# A nanobody against a bacterial SnoaL-like protein

Our target was a bacterial protein containing a SnoaL-like domain, and the sequence we used may cover just one domain of it.

Target sequence: MALTEQKFKTWLSAYGRAWEARDGTAFAKLFADNALYYWTPFAEPKKGPAEIAAAFLAASNGQREIDFGARVLYVQAQLGAAHWSCAFTRARTGRRVHLDGVLVVQFDDGGKALSLREWWHTDER

The site was a helical surface rich in alanine, bordered by loops carrying polar and charged residues. Facing it was a nanobody of 115 residues.

Starting nanobody: QVQLQESGGGLVQAGGSLRLSCAVSGITFSDLNLYWYRQAPGKQRELVAIIVDKDFALYADSAKGRFTISRDNTKNTVYLQMDNLKPEDTAVYYCNAFDDDDNYWGQGTQVTVSS

Predicted starting complex, target first:
Amino acid sequence: MALTEQKFKTWLSAYGRAWEARDGTAFAKLFADNALYYWTPFAEPKKGPAEIAAAFLAASNGQREIDFGARVLYVQAQLGAAHWSCAFTRARTGRRVHLDGVLVVQFDDGGKALSLREWWHTDER
Amino acid sequence: QVQLQESGGGLVQAGGSLRLSCAVSGITFSDLNLYWYRQAPGKQRELVAIIVDKDFALYADSAKGRFTISRDNTKNTVYLQMDNLKPEDTAVYYCNAFDDDDNYWGQGTQVTVSS
């Protein structure tokens, strides 16, 4: 079935809630068994929910007061693009980090991400 | 002091089975996310399996359908049951966990699968 804006918003909300809770199980369930997660354009993608969950748990370790937001930019066929932001406090330093970026997701027919690509910038104060 | 100690490796013929164990001490075990990695000679360490949030298991493609991760909270031990072993599974297998501050690794246990 084709992706709708509402289905994409629901997926983005689940993505954000999983990150805010640092919930590896919820995060893993967003992805298809053969998903490719392109964390940055410079590295090999994480392949499948196990690698994705491991990377997510490692990256979110030490983040506190996590605040995610997203706005849909584009939906057509099985593809969605969104502008997103995330702010969090590093537990080790107490510094506030702000991420601002774009993500592009390609979905399977069951609403799981097959491909997720991210581009983002960071500001830390 | 946190310690992870793997056991159960050895030499096995292709098609055989092994059960690896990792005993964990010095940290609260029951809510810990637990990982199995392996490293073959000349290759990078790769994820094999993860158990998240007590009992949600996920597997790398190379392990799906053949390996099972499990945990026993009464023994503070995580297991990797490996069935239908292949020569490509030959590697040192490492148990891993981390908390907010540190990443903990065992010393590894060798698995050798002969053809």
């Amino acid at each position: 079935m084709a992706l709708t804006e509402q289905k994409f918003k629901t997926w983005l909300s689940a993505y954000g809630r999983a990150w805010e809770a640092r919930d590896g199980t919820a995060f893993a369930k967003l992805f298809a068994d053969n998903a490719l997660y392109y964390w940055t354009p410079f590295a090999e993608p994480k392949k499948g929910p196990a690698e994705i969950a491991a990377a997510f748990l490692a990256a979110s370790n030490g983040q506190r007061e996590i605040d995610f937001g997203a706005r849909v930019l584009y939906v057509q066929a099985q593809l969605g693009a969104a502008h997103w932001s995330c702010a969090f406090t590093r537990a080790r330093t107490g510094r506030r980090v702000h991420l601002d970026g774009v993500l592009v997701v390609q979905f399977d027919d069951g609403g799981k991400a097959l491909s997720l690509r991210e581009w983002w910038h960071t500001d830390e104060r | 002091q946190v310690q992870l100690q793997e056991s159960g490796g050895g030499l096995v013929q292709a098609g055989g089975s092994l059960r690896l164990s990792c005993a964990v001490s010095g940290i609260t075990f029951s809510d810990l996310n637990l990982y199995w990695y392996r490293q073959a000679p000349g290759k990078q360490r790769e994820l094999v399996a993860i158990i998240v949030d007590k009992d949600f298991a996920l597997y790398a493609d190379s392990a799906k359908g053949r390996f099972t991760i499990s945990r026993d909270n009464t023994k503070n031990t995580v297991y990797l049951q490996m069935d239908n072993l292949k020569p490509e599974d030959t590697a040192v297998y490492y148990c891993n966990a981390f908390d907010d501050d540190d990443n903990y690794w065992g010393q590894g246990t060798q698995v050798t699968v002969s053809s």

Every structure and binding outcome here came from a prediction model, and nothing was measured at the bench. Numbering runs sequentially along each chain, without an antibody scheme. A script chose the mutations, always in the nanobody, and each mutant was built from and compared with the best design so far, which we will call the working design.

At the outset, the nanobody's CDR1, CDR2 and framework Leu47 lay against the target's helices, while CDR3 reached across to the target's Asn61, Arg64 and Arg92.

## The flank of CDR2 and the CDR3 loop

We began with L58W/D99S, which underperformed the working design by a wide margin in silico. The nanobody's Leu58 had rested on target Pro49 and Ala50, and its Asp99 had made a backbone hydrogen bond to target Asn61. The mutant could not be placed on the target with confidence. Tryptophan may have been too bulky for the helix surface, but we could not separate its effect from the serine's.

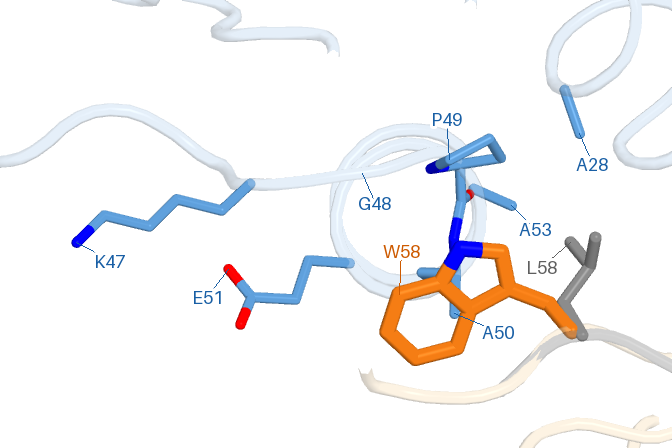
L58W overlaid on the earlier pose near target Pro49 and Ala50, with the old side chain gray, the new one orange and target residues blue. These views use one predicted model apiece and draw its polar contacts as dashes; a bond that most other predictions lack is treated as absent in the text.

D53K/L58V also fell far short in silico. The nanobody's Asp53 had hydrogen-bonded to target Thr25 while sitting near the like charge of target Asp23. Lysine might have relieved that repulsion, but it cannot accept a hydrogen bond as aspartate does, and valine shortened the side chain facing target Pro49. No reliable pose emerged to show which mattered.

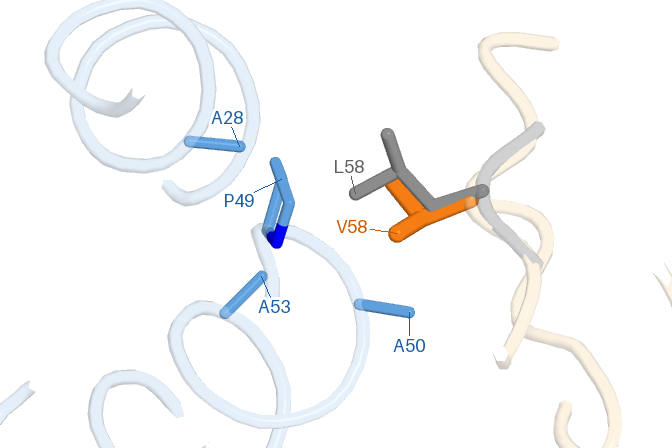
L58V overlaid on the earlier pose beside target Pro49 and Ala50.

With L58V/F98Y, the mutant again underperformed badly. Phe98, in CDR3, had lain against target Leu57, Ala58 and Asn61. Tyrosine added a hydroxyl, which can be costly to bury on a largely nonpolar patch. That was only a possibility, since the binding mode became uncertain and position 58 had changed too.

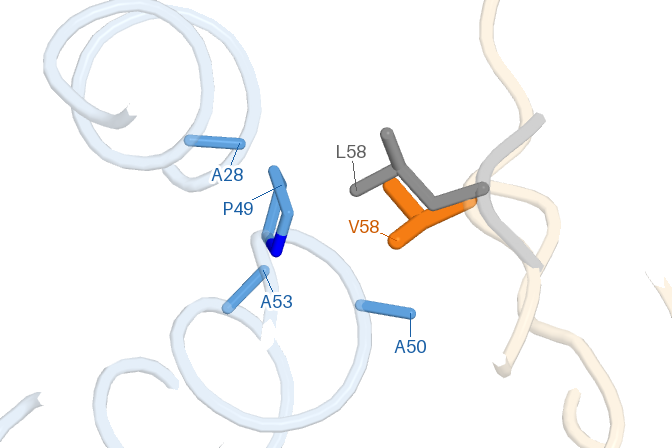
L58V set on the earlier pose among target Ala28, Pro49, Ala50 and Ala53.

F56K, a single mutation, underperformed heavily and left no trustworthy pose. The nanobody's Phe56 had covered target Thr25 and Lys29. An aromatic ring can lie along the hydrocarbon stem of a lysine, so the mutation probably gave up useful packing while bringing two positive charges together.

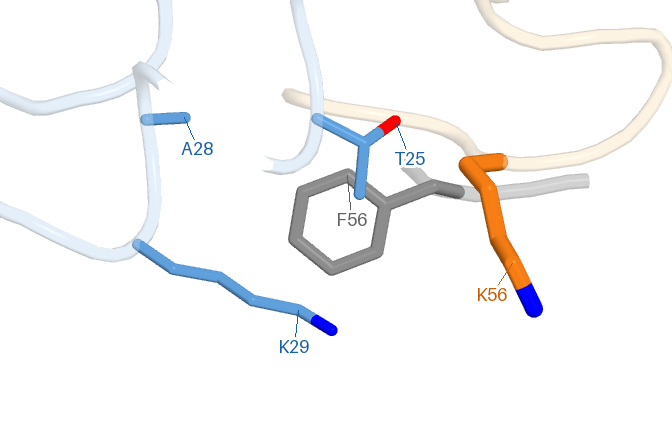
F56K beside target Thr25, Ala28 and Lys29.

Next came L58I/D100S, far behind the working design in silico. The nanobody's Asp100 had made a salt bridge with target Arg64 and a backbone hydrogen bond to target Asn61. Serine had no charge to offer the arginine, and isoleucine changed the shape presented to target Pro49 and Ala50. The model found no convincing arrangement, and either mutation could have been responsible.

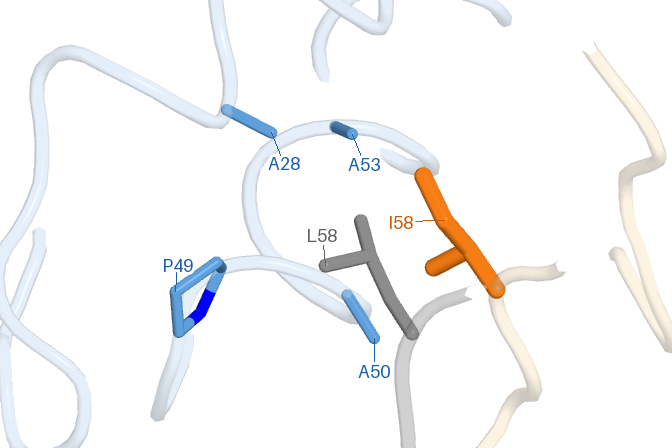
L58I near target Pro49 and Ala50.

## The CDR2 turn and the neighboring hydrophobic contacts

V52F/D53S outperformed the working design in silico. The nanobody's Val52 had only grazed target Thr25 and Leu57, whereas phenylalanine settled against both and against target Gly24. Glycine has no side chain, so it plausibly left room for a ring. Ser53 made no lasting contact, giving up the hydrogen bond to target Thr25 but also removing the negative charge near target Asp23. Better packing, less repulsion or both could explain the gain, and we carried the pair forward.

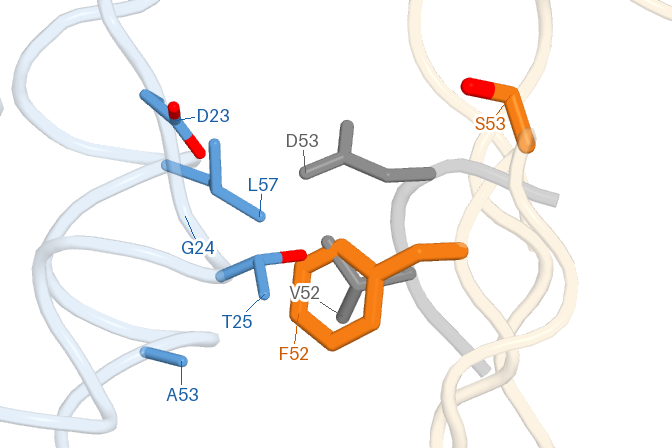
V52F/D53S near target Asp23, Gly24, Thr25 and Leu57.

On that background, I50A/F98Y underperformed severely, with no dependable pose. The nanobody's Ile50 had packed against target Ala50 and Ala54, and Phe98 had by then been resting on target Ala58. Alanine likely left a gap over those small target side chains. Both mutants containing Tyr98 had now lost their poses, although neither tested it alone.

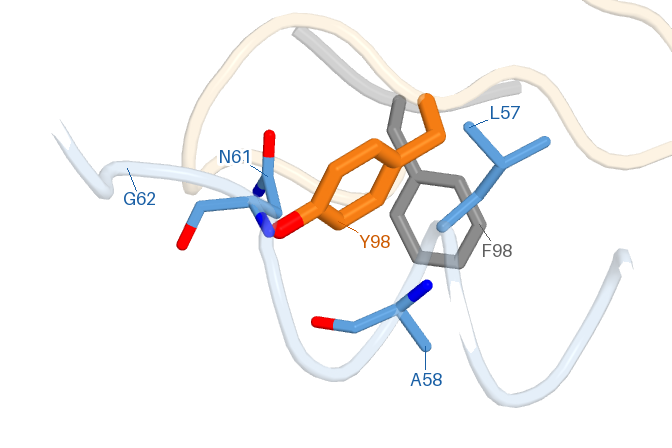
F98Y overlaid on the earlier pose by target Leu57, Ala58 and Asn61.

K54D outperformed the working design and replaced it. The nanobody's Lys54 had found no stable partner, but aspartate both touched target Thr25 and hydrogen-bonded to it. Nearby, the nanobody's Phe52 gained contact with target Ala53. A short acceptor seemed well suited to the threonine's hydroxyl, and CDR2 once more had a hydrogen bond to that residue, now from one position further along.

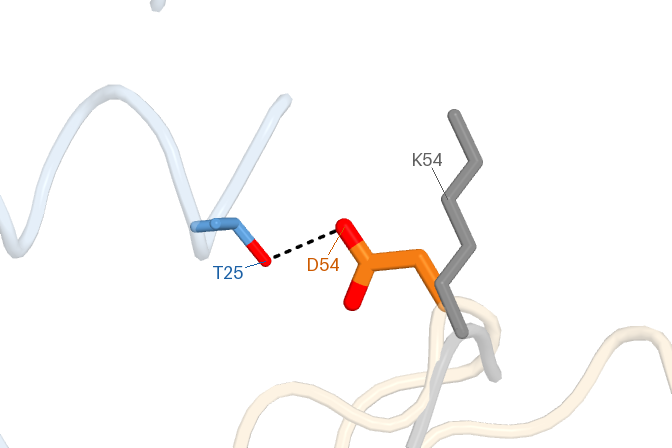
K54D next to target Thr25.

## Where CDR2 and CDR3 met the helices and loops

L58V/D101E came out ahead in silico and became the working design. The nanobody's Val58 kept the contact with target Ala50 and let go of target Pro49. In CDR3, Asp101 had no persistent contact at this stage, while Glu101 made a backbone hydrogen bond to target Arg92, as aspartate had in the starting design. We could not divide the credit. Notice, though, that L58V had appeared in two mutants that fared very poorly, so its companions or the surrounding sequence evidently mattered.

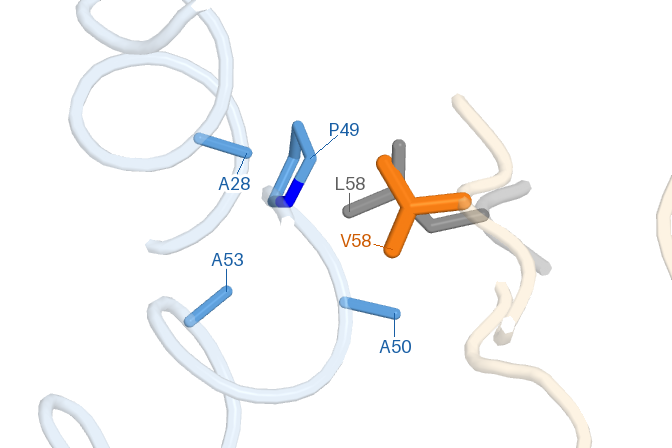
L58V facing target Pro49 and Ala50.

D54W/Y59D underperformed by a long way. Tryptophan put a large ring where the nanobody's Asp54 had bonded to target Thr25, and aspartate put a charge where Tyr59 had just brushed target Ala50. Losing that hydrogen bond was a plausible cause, but the pose was too uncertain to check, and Asp59 may have contributed.

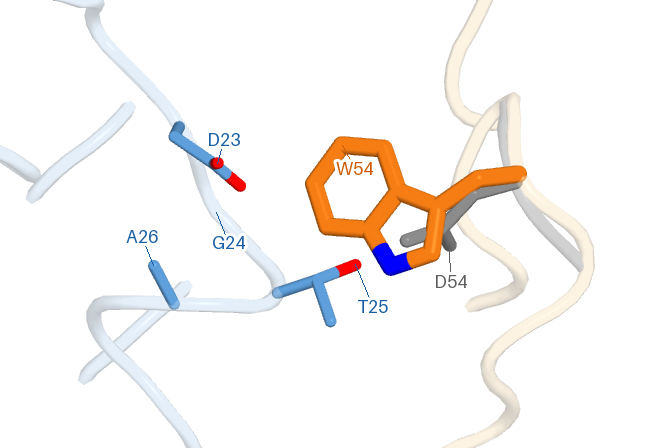
D54W overlaid on the earlier pose near target Asp23, Gly24 and Thr25.

V58M likewise underperformed sharply in silico. Where valine had touched only target Ala50, methionine also reached target Ala28 and Pro49, and the nanobody's Leu47 picked up target Ala54. But its Phe52 came off target Thr25 and Ala53, and its Asp54 lost the hydrogen bond to Thr25. The longer side chain appeared to shift CDR2, gaining local packing at the expense of more valuable contacts.

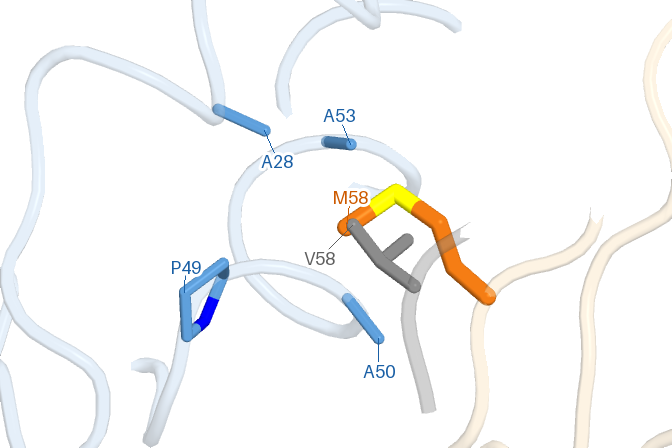
V58M among target Ala28, Pro49, Ala50 and Ala53.

For D54N/F98N, the prediction was again far poorer than for the working design. The nanobody's Asn54 preserved both the packing and the hydrogen bond at target Thr25. Asn98, however, kept none of phenylalanine's contacts with target Leu57 and Asn61. Its CDR3 neighbors loosened too, with Asp99 losing its backbone bond to target Asn61 and Asp100 its salt bridge to target Arg64. This suggested that the ring helped hold the loop in place, though F98N was not tested alone.

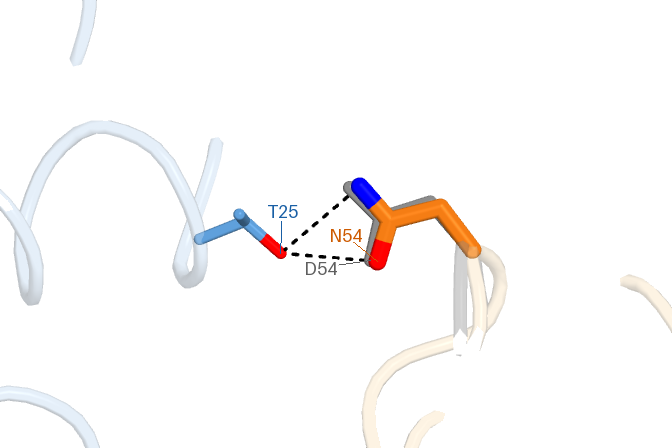
D54N next to target Thr25.

## CDR1 and CDR2 along the helical face

Y35F performed on a par with the working design in silico, so we kept tyrosine. Either ring at this CDR1 position lay on target Ala54, suggesting that the hydroxyl contributed little. The nanobody's Asn33 gained contact with target Leu57, and its Ile50 with target Ala53, to no clear benefit.

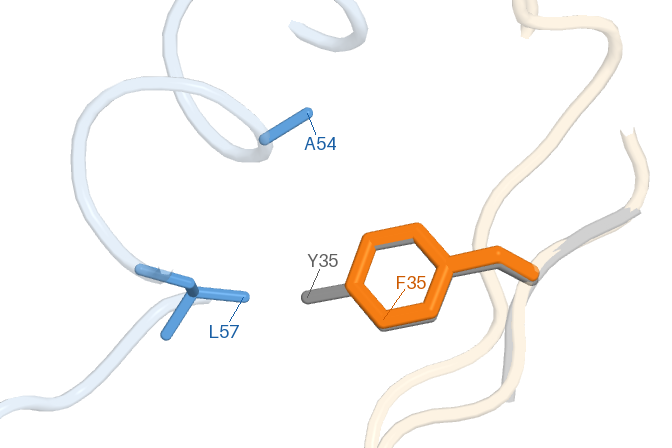
Y35F near target Ala54 and Leu57.

D54K, which restored the original lysine, underperformed greatly. The nanobody lost aspartate's packing and hydrogen bond at target Thr25, and the lysine only skimmed target Asp23 despite their opposite charges. A new contact between the nanobody's Ile50 and target Ala53 did not compensate. We had now seen this swap in both directions, and aspartate was favored each time.

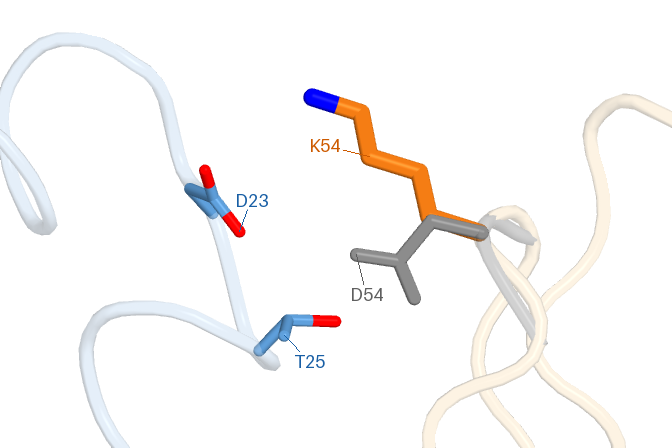
D54K near target Asp23 and Thr25.

Y59F left the prediction essentially unchanged, and the working design stayed. Both rings made only glancing contact with target Ala50, consistent with a nanobody position at the rim of the interface.

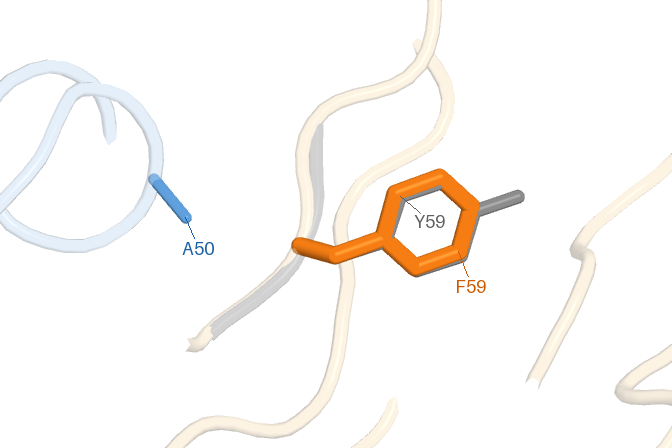
Y59F beside target Ala50.

V58I underperformed in silico, plainly though less than methionine had. Isoleucine's extra carbon added target Pro49 to the contact with target Ala50. The contacts alone did not explain the drop, but both enlargements of the nanobody's Val58 had now done worse, hinting at limited room.

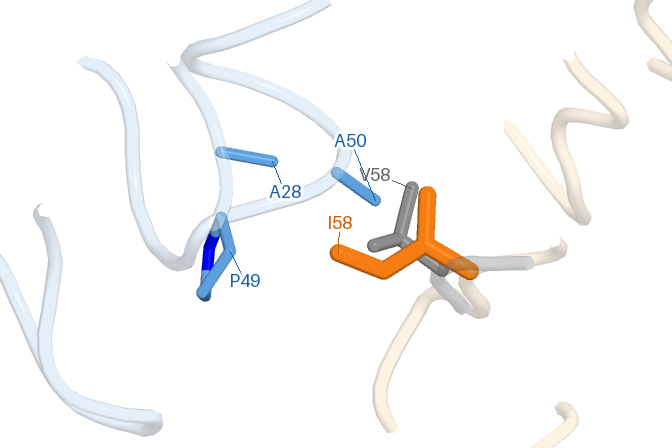
V58I near target Ala28, Pro49 and Ala50.

## The interface as a whole

The best design overall carried V52F/D53S/K54D/L58V/D101E. It far outperformed the starting nanobody in silico, with a confidently modelled interface.

Final nanobody: QVQLQESGGGLVQAGGSLRLSCAVSGITFSDLNLYWYRQAPGKQRELVAIIFSDDFAVYADSAKGRFTISRDNTKNTVYLQMDNLKPEDTAVYYCNAFDDEDNYWGQGTQVTVSS

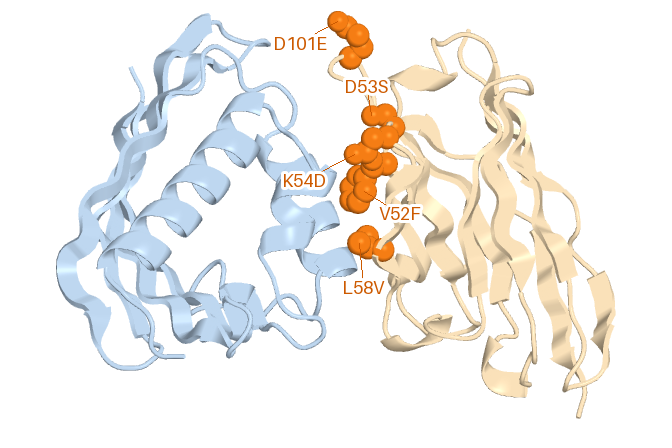
The final complex, with the target pale blue, the nanobody pale orange and side chains that differ from the start as orange spheres.

So what did this target want? On its helices, the predictions favored well-fitted nonpolar side chains. The nanobody's Leu47, Ile50 and a compact Val58 gathered around target Ala50, and either tyrosine or phenylalanine at position 35 served over target Ala54. Around target Thr25, they favored Phe52 reaching toward target Gly24, Ala53 and Leu57, a neutral Ser53 that arrived with it, and Phe56 extending to target Lys29. Position 54 did best with a short hydrogen-bond acceptor, aspartate.

In CDR3, the favored arrangement placed Phe98 on target Leu57 and Asn61, and the acidic Asp100 in salt bridges with target Arg22 and Arg64. Asp99 and Glu101 added backbone hydrogen bonds to target Asn61 and Arg92, respectively.

The clearest predicted penalties came from lysine at nanobody position 54 or 56 and from enlarging Val58. Replacing Phe98, shrinking Ile50 or removing Asp100's charge also looked unfavorable, though each was seen only alongside another mutation. Above all, the predictions favored keeping the contacts around target Thr25 over adding packing elsewhere at their expense.